# Shaping an antibody interface against a bacterial HIT domain

The target was a bacterial HIT domain-containing protein, or possibly a single domain of one. Its binding site consisted mostly of loops, with a few helix and strand residues.

Target sequence: MDCIFCKIIANEIPSTKVFDSERLIVIEDISAQAPTHLLVIPKKHYDSILDCDDDLFMTEAIAAARELSKKYKVDEKGFRLVINTNEEGGQTVFHLHMHIIGGRQLTGQMG

Starting antibody Fv: VH: QVQLVQSGAEVKKPGASVKVSCKASGWLLFLTFSHWVRQAPGQGLEWMGYINLYKDKTKYNEKFRGKATMTSDTSASTAYMELSSLRSDDTAVYYCARDLITGIVLGYWGQGTTVTVSS VL: DIVMTQSPSTLSASVGDRVTITCKASQDISDGLAWYQQKPGKAPKLLISDADWLQSGVPSRFSGSGSGTEFTLTISSLQPDDFATYFCQQLYSTPYTFGQGTKLEIK

Predicted structure:
Amino acid sequence: MDCIFCKIIANEIPSTKVFDSERLIVIEDISAQAPTHLLVIPKKHYDSILDCDDDLFMTEAIAAARELSKKYKVDEKGFRLVINTNEEGGQTVFHLHMHIIGGRQLTGQMG
Amino acid sequence: QVQLVQSGAEVKKPGASVKVSCKASGWLLFLTFSHWVRQAPGQGLEWMGYINLYKDKTKYNEKFRGKATMTSDTSASTAYMELSSLRSDDTAVYYCARDLITGIVLGYWGQGTTVTVSS
Amino acid sequence: DIVMTQSPSTLSASVGDRVTITCKASQDISDGLAWYQQKPGKAPKLLISDADWLQSGVPSRFSGSGSGTEFTLTISSLQPDDFATYFCQQLYSTPYTFGQGTKLEIK
Repeated sequence: MDCIFCKIIANEIPSTKVFDSERLIVIEDISAQAPTHLLVIPKKHYDSILDCDDDLFMTEAIAAARELSKKYKVDEKGFRLVINTNEEGGQTVFHLHMHIIGGRQLTGQMG
Repeated sequence: QVQLVQSGAEVKKPGASVKVSCKASGWLLFLTFSHWVRQAPGQGLEWMGYINLYKDKTKYNEKFRGKATMTSDTSASTAYMELSSLRSDDTAVYYCARDLITGIVLGYWGQGTTVTVSS
Repeated sequence: DIVMTQSPSTLSASVGDRVTITCKASQDISDGLAWYQQKPGKAPKLLISDADWLQSGVPSRFSGSGSGTEFTLTISSLQPDDFATYFCQQLYSTPYTFGQGTKLEIK
């Protein structure tokens, strides 16, 4: 089975790319669950955070999240960063990605 | 452009089996979970289970364990569900469905396959 | 299994009415609830995910609310296209059970 995020990275499937670097891209989620819903995606394929051996990915992902939170004006009111891992973690695409979710009141429930 | 297309209606006798197919097109090909849902005539919806197309693992609603078998072909992104030892109360419309990219919820549905079991 | 109970089973209303459909879970499901619309002979259509998130292309007169065990679907001003059967589904734990449905009929 081919990976949708690998194809997006290769420009084989259209996306709204809002950040693009050597190590990662950030795209707008097509199935957004909040007014701001971005996906931070490493260009190298890892199935999940469990497979990620790139020490710098998370550093750059967090830096991108801080920058984009200001651009999307969720820095003051707040946002959530989420990495879902495996089926009970809610992972539905097995290419590591971090959600940036904001722009509305988020519930306090964690599962 | 994008759709889930299911195989055509089937009429079967009790004791037979049936295999329903669900073929994805476009970027739906890359969605991981293929769910199956049944709807008996005039009734509500029942979740039957899913197959994880990426990890090739299934989860069944226990009500349908042994009745339904969910499989896939790895090259064409086609999911299958086989119903065995058909009885008249297996008469229903059977839907396949796929999750949204970023959340477990049935965002995309096939048109349904009517299976009729009669003597 | 988590039992989802919808009320009412049938609702008669007129174009322009505000209607509310309720879904109750037998245990806490957080916000793991979806709402679907189904017209006769058609597949269900996802309206709302995560209790309150309206899907792209769904009219803004539809809204959802709730968390935990009690959830509502509201249509603020009924249109002719809204007469259908509505289902809730919990997606908190397998088996992902549906409510029994609410048939919304024209008065």

The site offered nonpolar side chains such as Ile4, Ile30, Val93 and Phe94, alongside polar ones such as Gln33, Asp47 and Glu87. Below, antibody residues are labelled VH or VL, and numbering runs sequentially along each chain instead of following an antibody scheme. All structures and binding outcomes were predicted by computer, not measured. Each design was built on the running best, initially the starting Fv.

## VH T102L

VH T102L likely disfavored complex formation. In CDR-H3, VH Thr102 had rested against target Asp29, His37 and His99. The leucine design could not be placed reliably, so its contacts were unknown. A small hydroxyl-bearing side chain plausibly suited these polar neighbours better than a larger hydrocarbon, and threonine stayed.

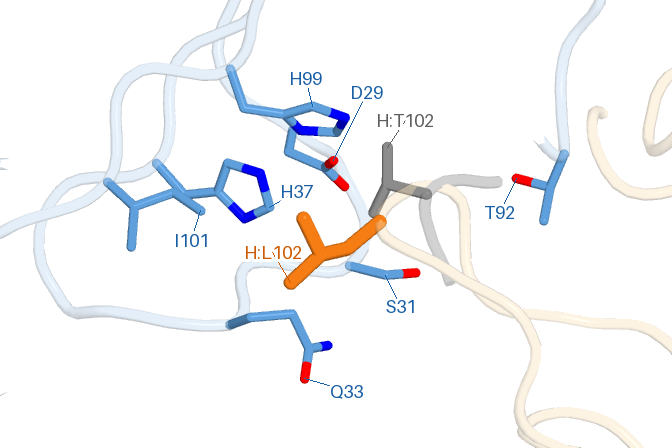
VH T102L near target Asp29, His37 and His99, with the old side chain gray, the new one orange and target residues blue. Each close-up shows one of several predicted models, with close polar atoms joined by dashes; some don't hold up in repeat predictions, and the text doesn't count them.

## VH F33R/VL W53L

In summary, VH F33R/VL W53L was a predicted setback. VH Phe33 in CDR-H1 had touched target Glu87. VL Trp53 in CDR-L2 had covered target Ala32 through Pro35 and Arg104, with a hydrogen bond to the Ala32 backbone. Leucine could supply neither that broad ring nor its hydrogen-bond donor, but no dependable structure emerged, and neither replacement could be blamed alone. Both were dropped.

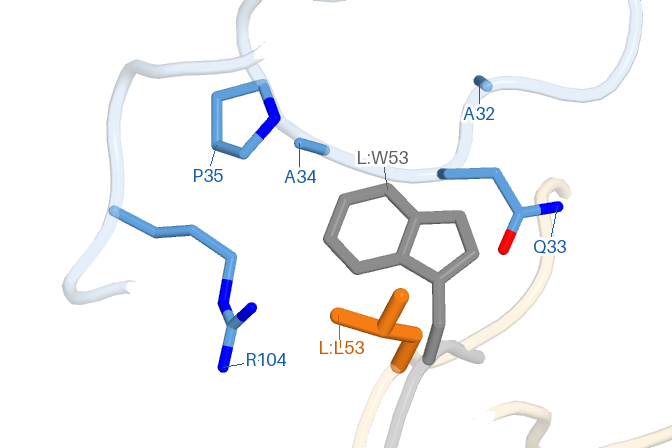
VL W53L beside target Ala32, Gln33, Ala34, Pro35 and Arg104.

## VH N52R

Checked in silico, VH N52R looked like a downgrade. VH Asn52 in CDR-H2 had hydrogen-bonded to target Glu87. Arginine could in principle have paired with that carboxylate, but the modelling settled on no trustworthy arrangement. The longer side chain may not have fitted, and asparagine was retained.

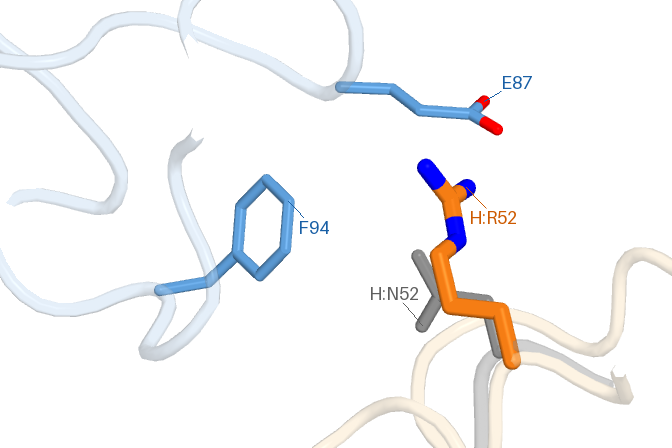
VH N52R with target Glu87 and Phe94.

## VH F30Y/K55Y

With VH F30Y/K55Y, predicted binding went up against the running best. In CDR-H1, VH Tyr30 kept the contacts of phenylalanine with target Asp2, Ile4, Lys7 and Ile13. In CDR-H2, VH Tyr55 lay against target Phe94 as lysine had, and added a hydrogen bond to target Asp47. VH Phe33 also gained contact with Phe94.

Tyrosine seemed well matched to a patch with both an aromatic ring and a carboxylate, although the replacements were never tested separately. The pair was carried forward.

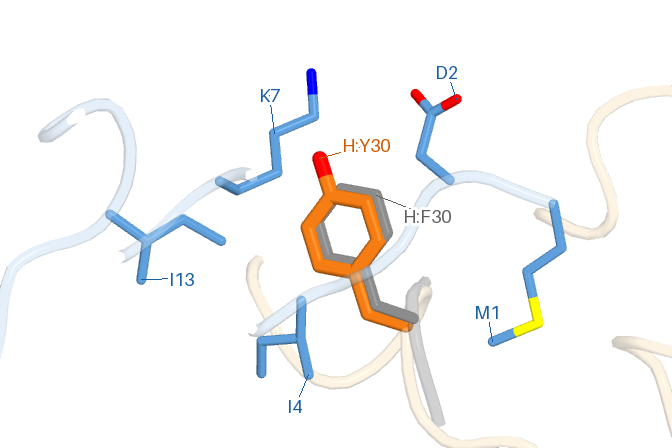
VH F30Y among target Asp2, Ile4, Lys7 and Ile13.

## VH G103S

The predicted affinity conferred by VH G103S exceeded that of the running best. VH Gly103 in CDR-H3 had only grazed target Gly90 and Thr92, whereas serine reached target Gln33. VH Ile104 also settled against Thr92. These gains apparently outweighed losing the contact of VH Ala76 with target Met1 and the hydrogen bond from VL Ser30 to the target Gly111 backbone. Serine was kept.

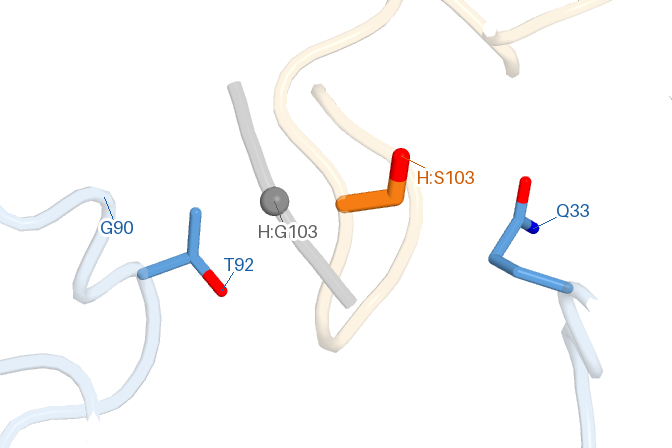
VH G103S near target Gln33, Gly90 and Thr92.

## VH I101L

When VH I101L was assessed, the computed verdict was beneficial. In the running best, VH Ile101 in CDR-H3 had touched target Ile30, while its backbone hydrogen-bonded to target Thr92. Leucine preserved these interactions and also met target Ile4 and Val93. Because the side chains were isomers, the likely cause was shape: branching farther from the backbone seemed to fit this nonpolar patch better. This design became the running best.

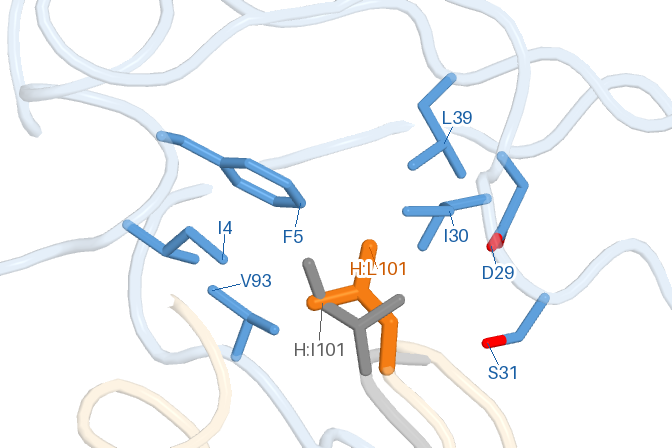
VH I101L among target Ile4, Phe5, Ile30 and Val93.

## VH L101V

VH L101V was predicted to disfavor complex formation. Valine retained target Ile4, Ile30 and the backbone hydrogen bond to Thr92, but lost Val93. Elsewhere, VH Trp27 gained target Ile13 and VH Ile104 lost target Gly90. Valine was probably too short to span the patch, so leucine stayed.

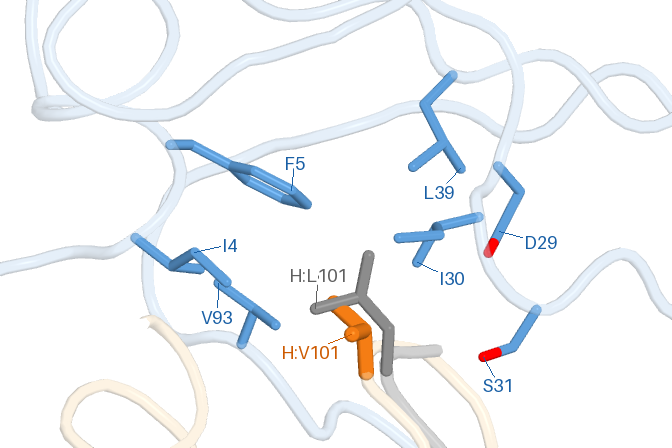
VH L101V with target Ile4, Ile30 and Val93.

## VH L101Y

VH L101Y amounted to a predicted setback. Tyrosine kept target Ile4, Ile30 and the Thr92 hydrogen bond, but traded Val93 for Phe5 and Asp29. VH Thr102 lost its own contact with Asp29, while VH Tyr50 gained packing against target Glu87. The ring reached new surface, but perhaps at the expense of fit and of its neighbour. It was not kept.

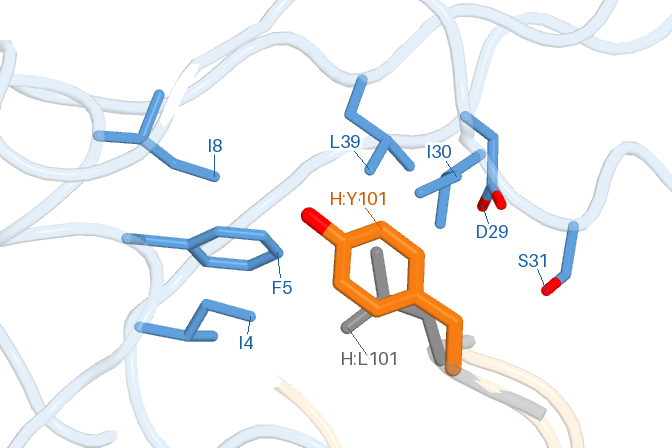
VH L101Y beside target Ile4, Phe5, Asp29 and Ile30.

## VH S103I

In silico, VH S103I looked like a wash. Isoleucine leaned on target Gln33 just as serine had. The VH Leu101 backbone gained a hydrogen bond to target Ser31, but VH Phe33 lost target Phe94 and VH Ile104 lost target Thr92. Reaching Gln33 seemed to matter more here than carrying a hydroxyl. Serine remained in the running best.

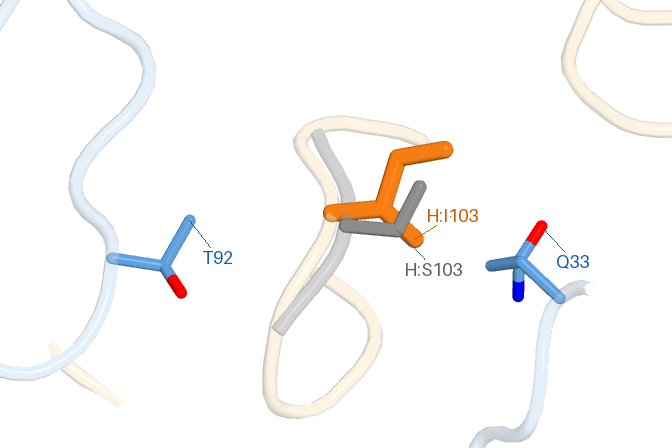
VH S103I near target Gln33 and Thr92.

## VH L101G

With VH L101G, modelled binding fell below the running best. The backbone hydrogen bond to target Thr92 survived, but packing against target Ile4, Ile30 and Val93 vanished. VH Phe33, Ser103 and Ile104 also lost contacts.

New hydrogen bonds from VH Tyr54 and Thr102, and a contact between VH Trp27 and target Ile13, did not compensate. Glycine presumably left the nonpolar patch uncovered and made the loop more flexible. Leucine was retained.

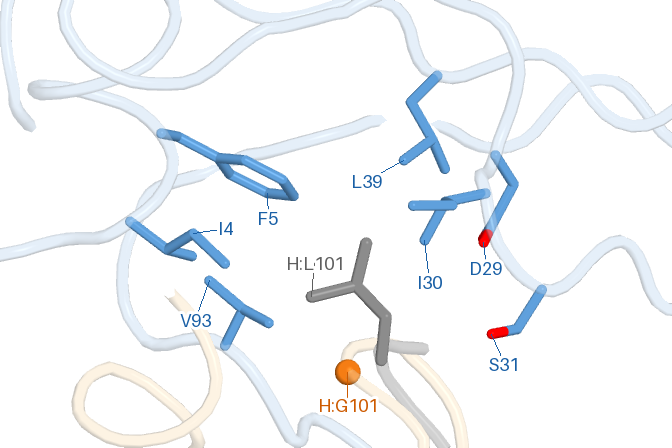
VH L101G among target Ile4, Ile30 and Val93.

## VH N52V

The predicted affinity conferred by VH N52V trailed that of the running best by a wide margin. By this stage VH Asn52 only brushed target Phe94, and valine did the same. The changes lay nearby: VH Tyr50 lost its hydrogen bond to target Glu87, and VH Tyr54 lost those to target His45 and Asp47, though it gained contact with target Asp2. Asparagine, which stayed, may have held CDR-H2 in a shape that aimed these tyrosines.

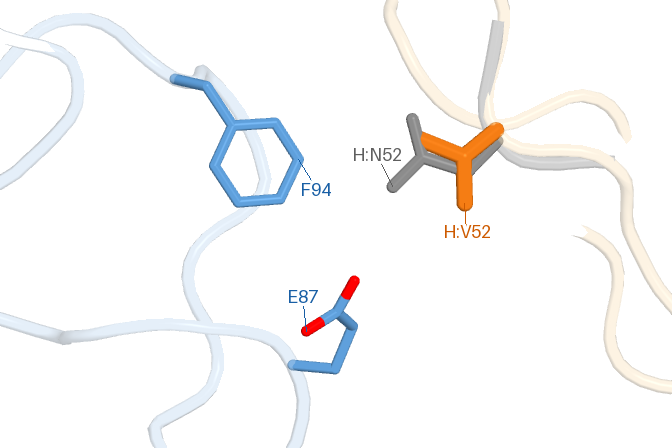
VH N52V beside target Glu87 and Phe94.

## VH Y54L

For VH Y54L, the computed verdict was detrimental. Leucine at this CDR-H2 position still touched target Met1 and Phe94, but gave up packing against Asp47 and hydrogen bonding to His45 and Asp47. VH Tyr55 also lost its bond to Asp47, and VH Thr102 its contact with target Asp29. Nonpolar bulk alone appeared insufficient for this mixed surface, and tyrosine stayed.

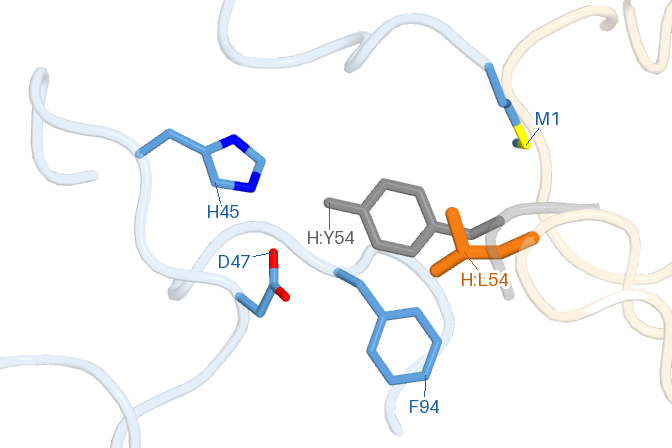
VH Y54L with target Met1, His45, Asp47 and Phe94.

## VH L53Y

VH L53Y likely worked against complex formation. Leucine and tyrosine both met target Met1, so the direct contact did not explain the result. However, VH Phe33 lost target Phe94, and VH Tyr55 lost its hydrogen bond to target Asp47. The larger ring may have shifted CDR-H2 and its surroundings, and the replacement was dropped.

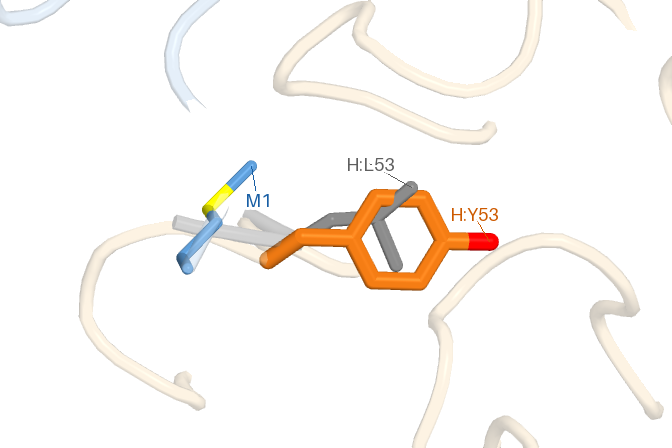
VH L53Y next to target Met1.

## VH N52L

In short, VH N52L was a large predicted setback. Like asparagine, leucine made only glancing contact with target Phe94, and it also skimmed Glu87. VH Leu101 gained target Phe5, but VH Tyr54 lost its packing against target Asp47 and its hydrogen bonds to His45 and Asp47. The resemblance to the valine design supported a structural role for VH Asn52, which was retained.

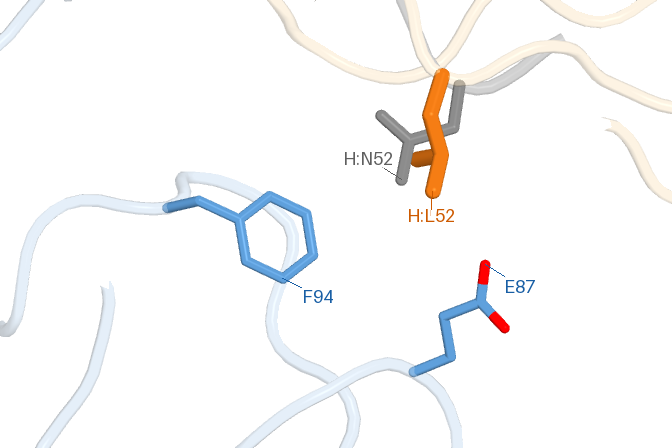
VH N52L near target Glu87 and Phe94.

## VH Y30V

Checked computationally, VH Y30V looked like a severe downgrade. Valine still reached target Asp2 and Ile4, but no longer Lys7 or Ile13. An aromatic ring was probably needed to extend across these residues, with the long hydrocarbon stem of lysine offering a possible packing surface. Tyrosine stayed.

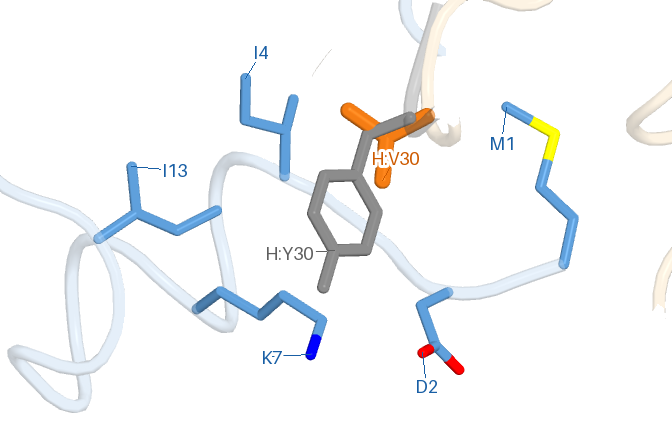
VH Y30V among target Asp2, Ile4, Lys7 and Ile13.

## VL Y92F

With VL Y92F, predicted binding was flat against the running best. VL Tyr92 in CDR-L3 had scarcely met target Gly111. Phenylalanine sat more firmly against it, and VL Ser30 regained its hydrogen bond to that residue's backbone. Neither the tyrosine hydroxyl nor the added contacts seemed decisive, and the running best was unchanged.

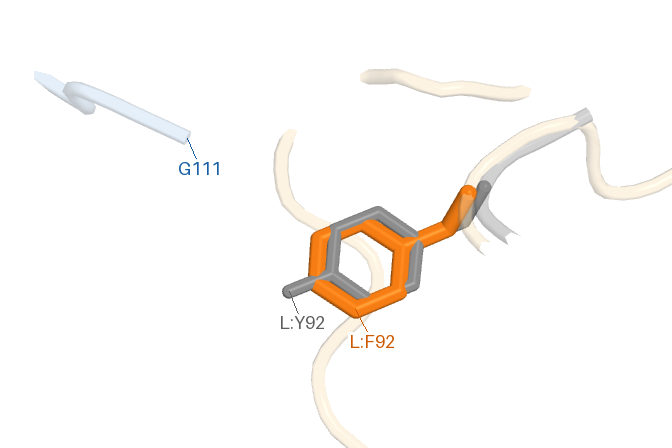
VL Y92F beside target Gly111.

## The overall best: VH F30Y/K55Y/I101L/G103S

The best design carried VH F30Y/K55Y/I101L/G103S with an unchanged VL. It was predicted to bind far better than the start, and its interface was modelled with moderate confidence.

Final sequence: VH: QVQLVQSGAEVKKPGASVKVSCKASGWLLYLTFSHWVRQAPGQGLEWMGYINLYYDKTKYNEKFRGKATMTSDTSASTAYMELSSLRSDDTAVYYCARDLLTSIVLGYWGQGTTVTVSS VL: DIVMTQSPSTLSASVGDRVTITCKASQDISDGLAWYQQKPGKAPKLLISDADWLQSGVPSRFSGSGSGTEFTLTISSLQPDDFATYFCQQLYSTPYTFGQGTKLEIK

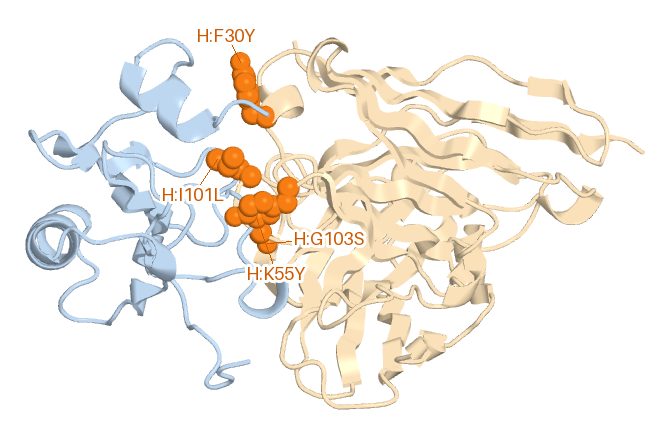
The whole final complex, with the target pale blue, the binder pale orange and side chains differing from the start as orange spheres.

## What this target wanted from a binder

The predictions favored nonpolar side chains of suitable reach around target Ile4. At VH 30 this meant an aromatic ring extending to target Lys7 and Ile13. At VH 101 it meant leucine, which spanned target Ile4, Ile30 and Val93 and outranked isoleucine, valine, glycine and tyrosine.

Around target Asp47 and Phe94, they favored rings that could also hydrogen-bond. The evidence was direct for VH Tyr54, whereas VH Tyr55 shared its gain with VH Tyr30. VH Asn52 and Leu53 appeared to support this arrangement. In CDR-H3, threonine was preferred to leucine at VH 102, while either serine or isoleucine served at VH 103 against target Gln33.

In the final model, VL Trp53 covered target Gln33 through Pro35 and VL Asp52 formed a salt bridge with target Arg104, though neither was tested alone. VL 92 accepted tyrosine or phenylalanine.

Above all, the predictions argued against shrinking VH 30 to valine or putting an aliphatic side chain at VH 52, where asparagine mattered greatly despite hardly touching the target in the best design.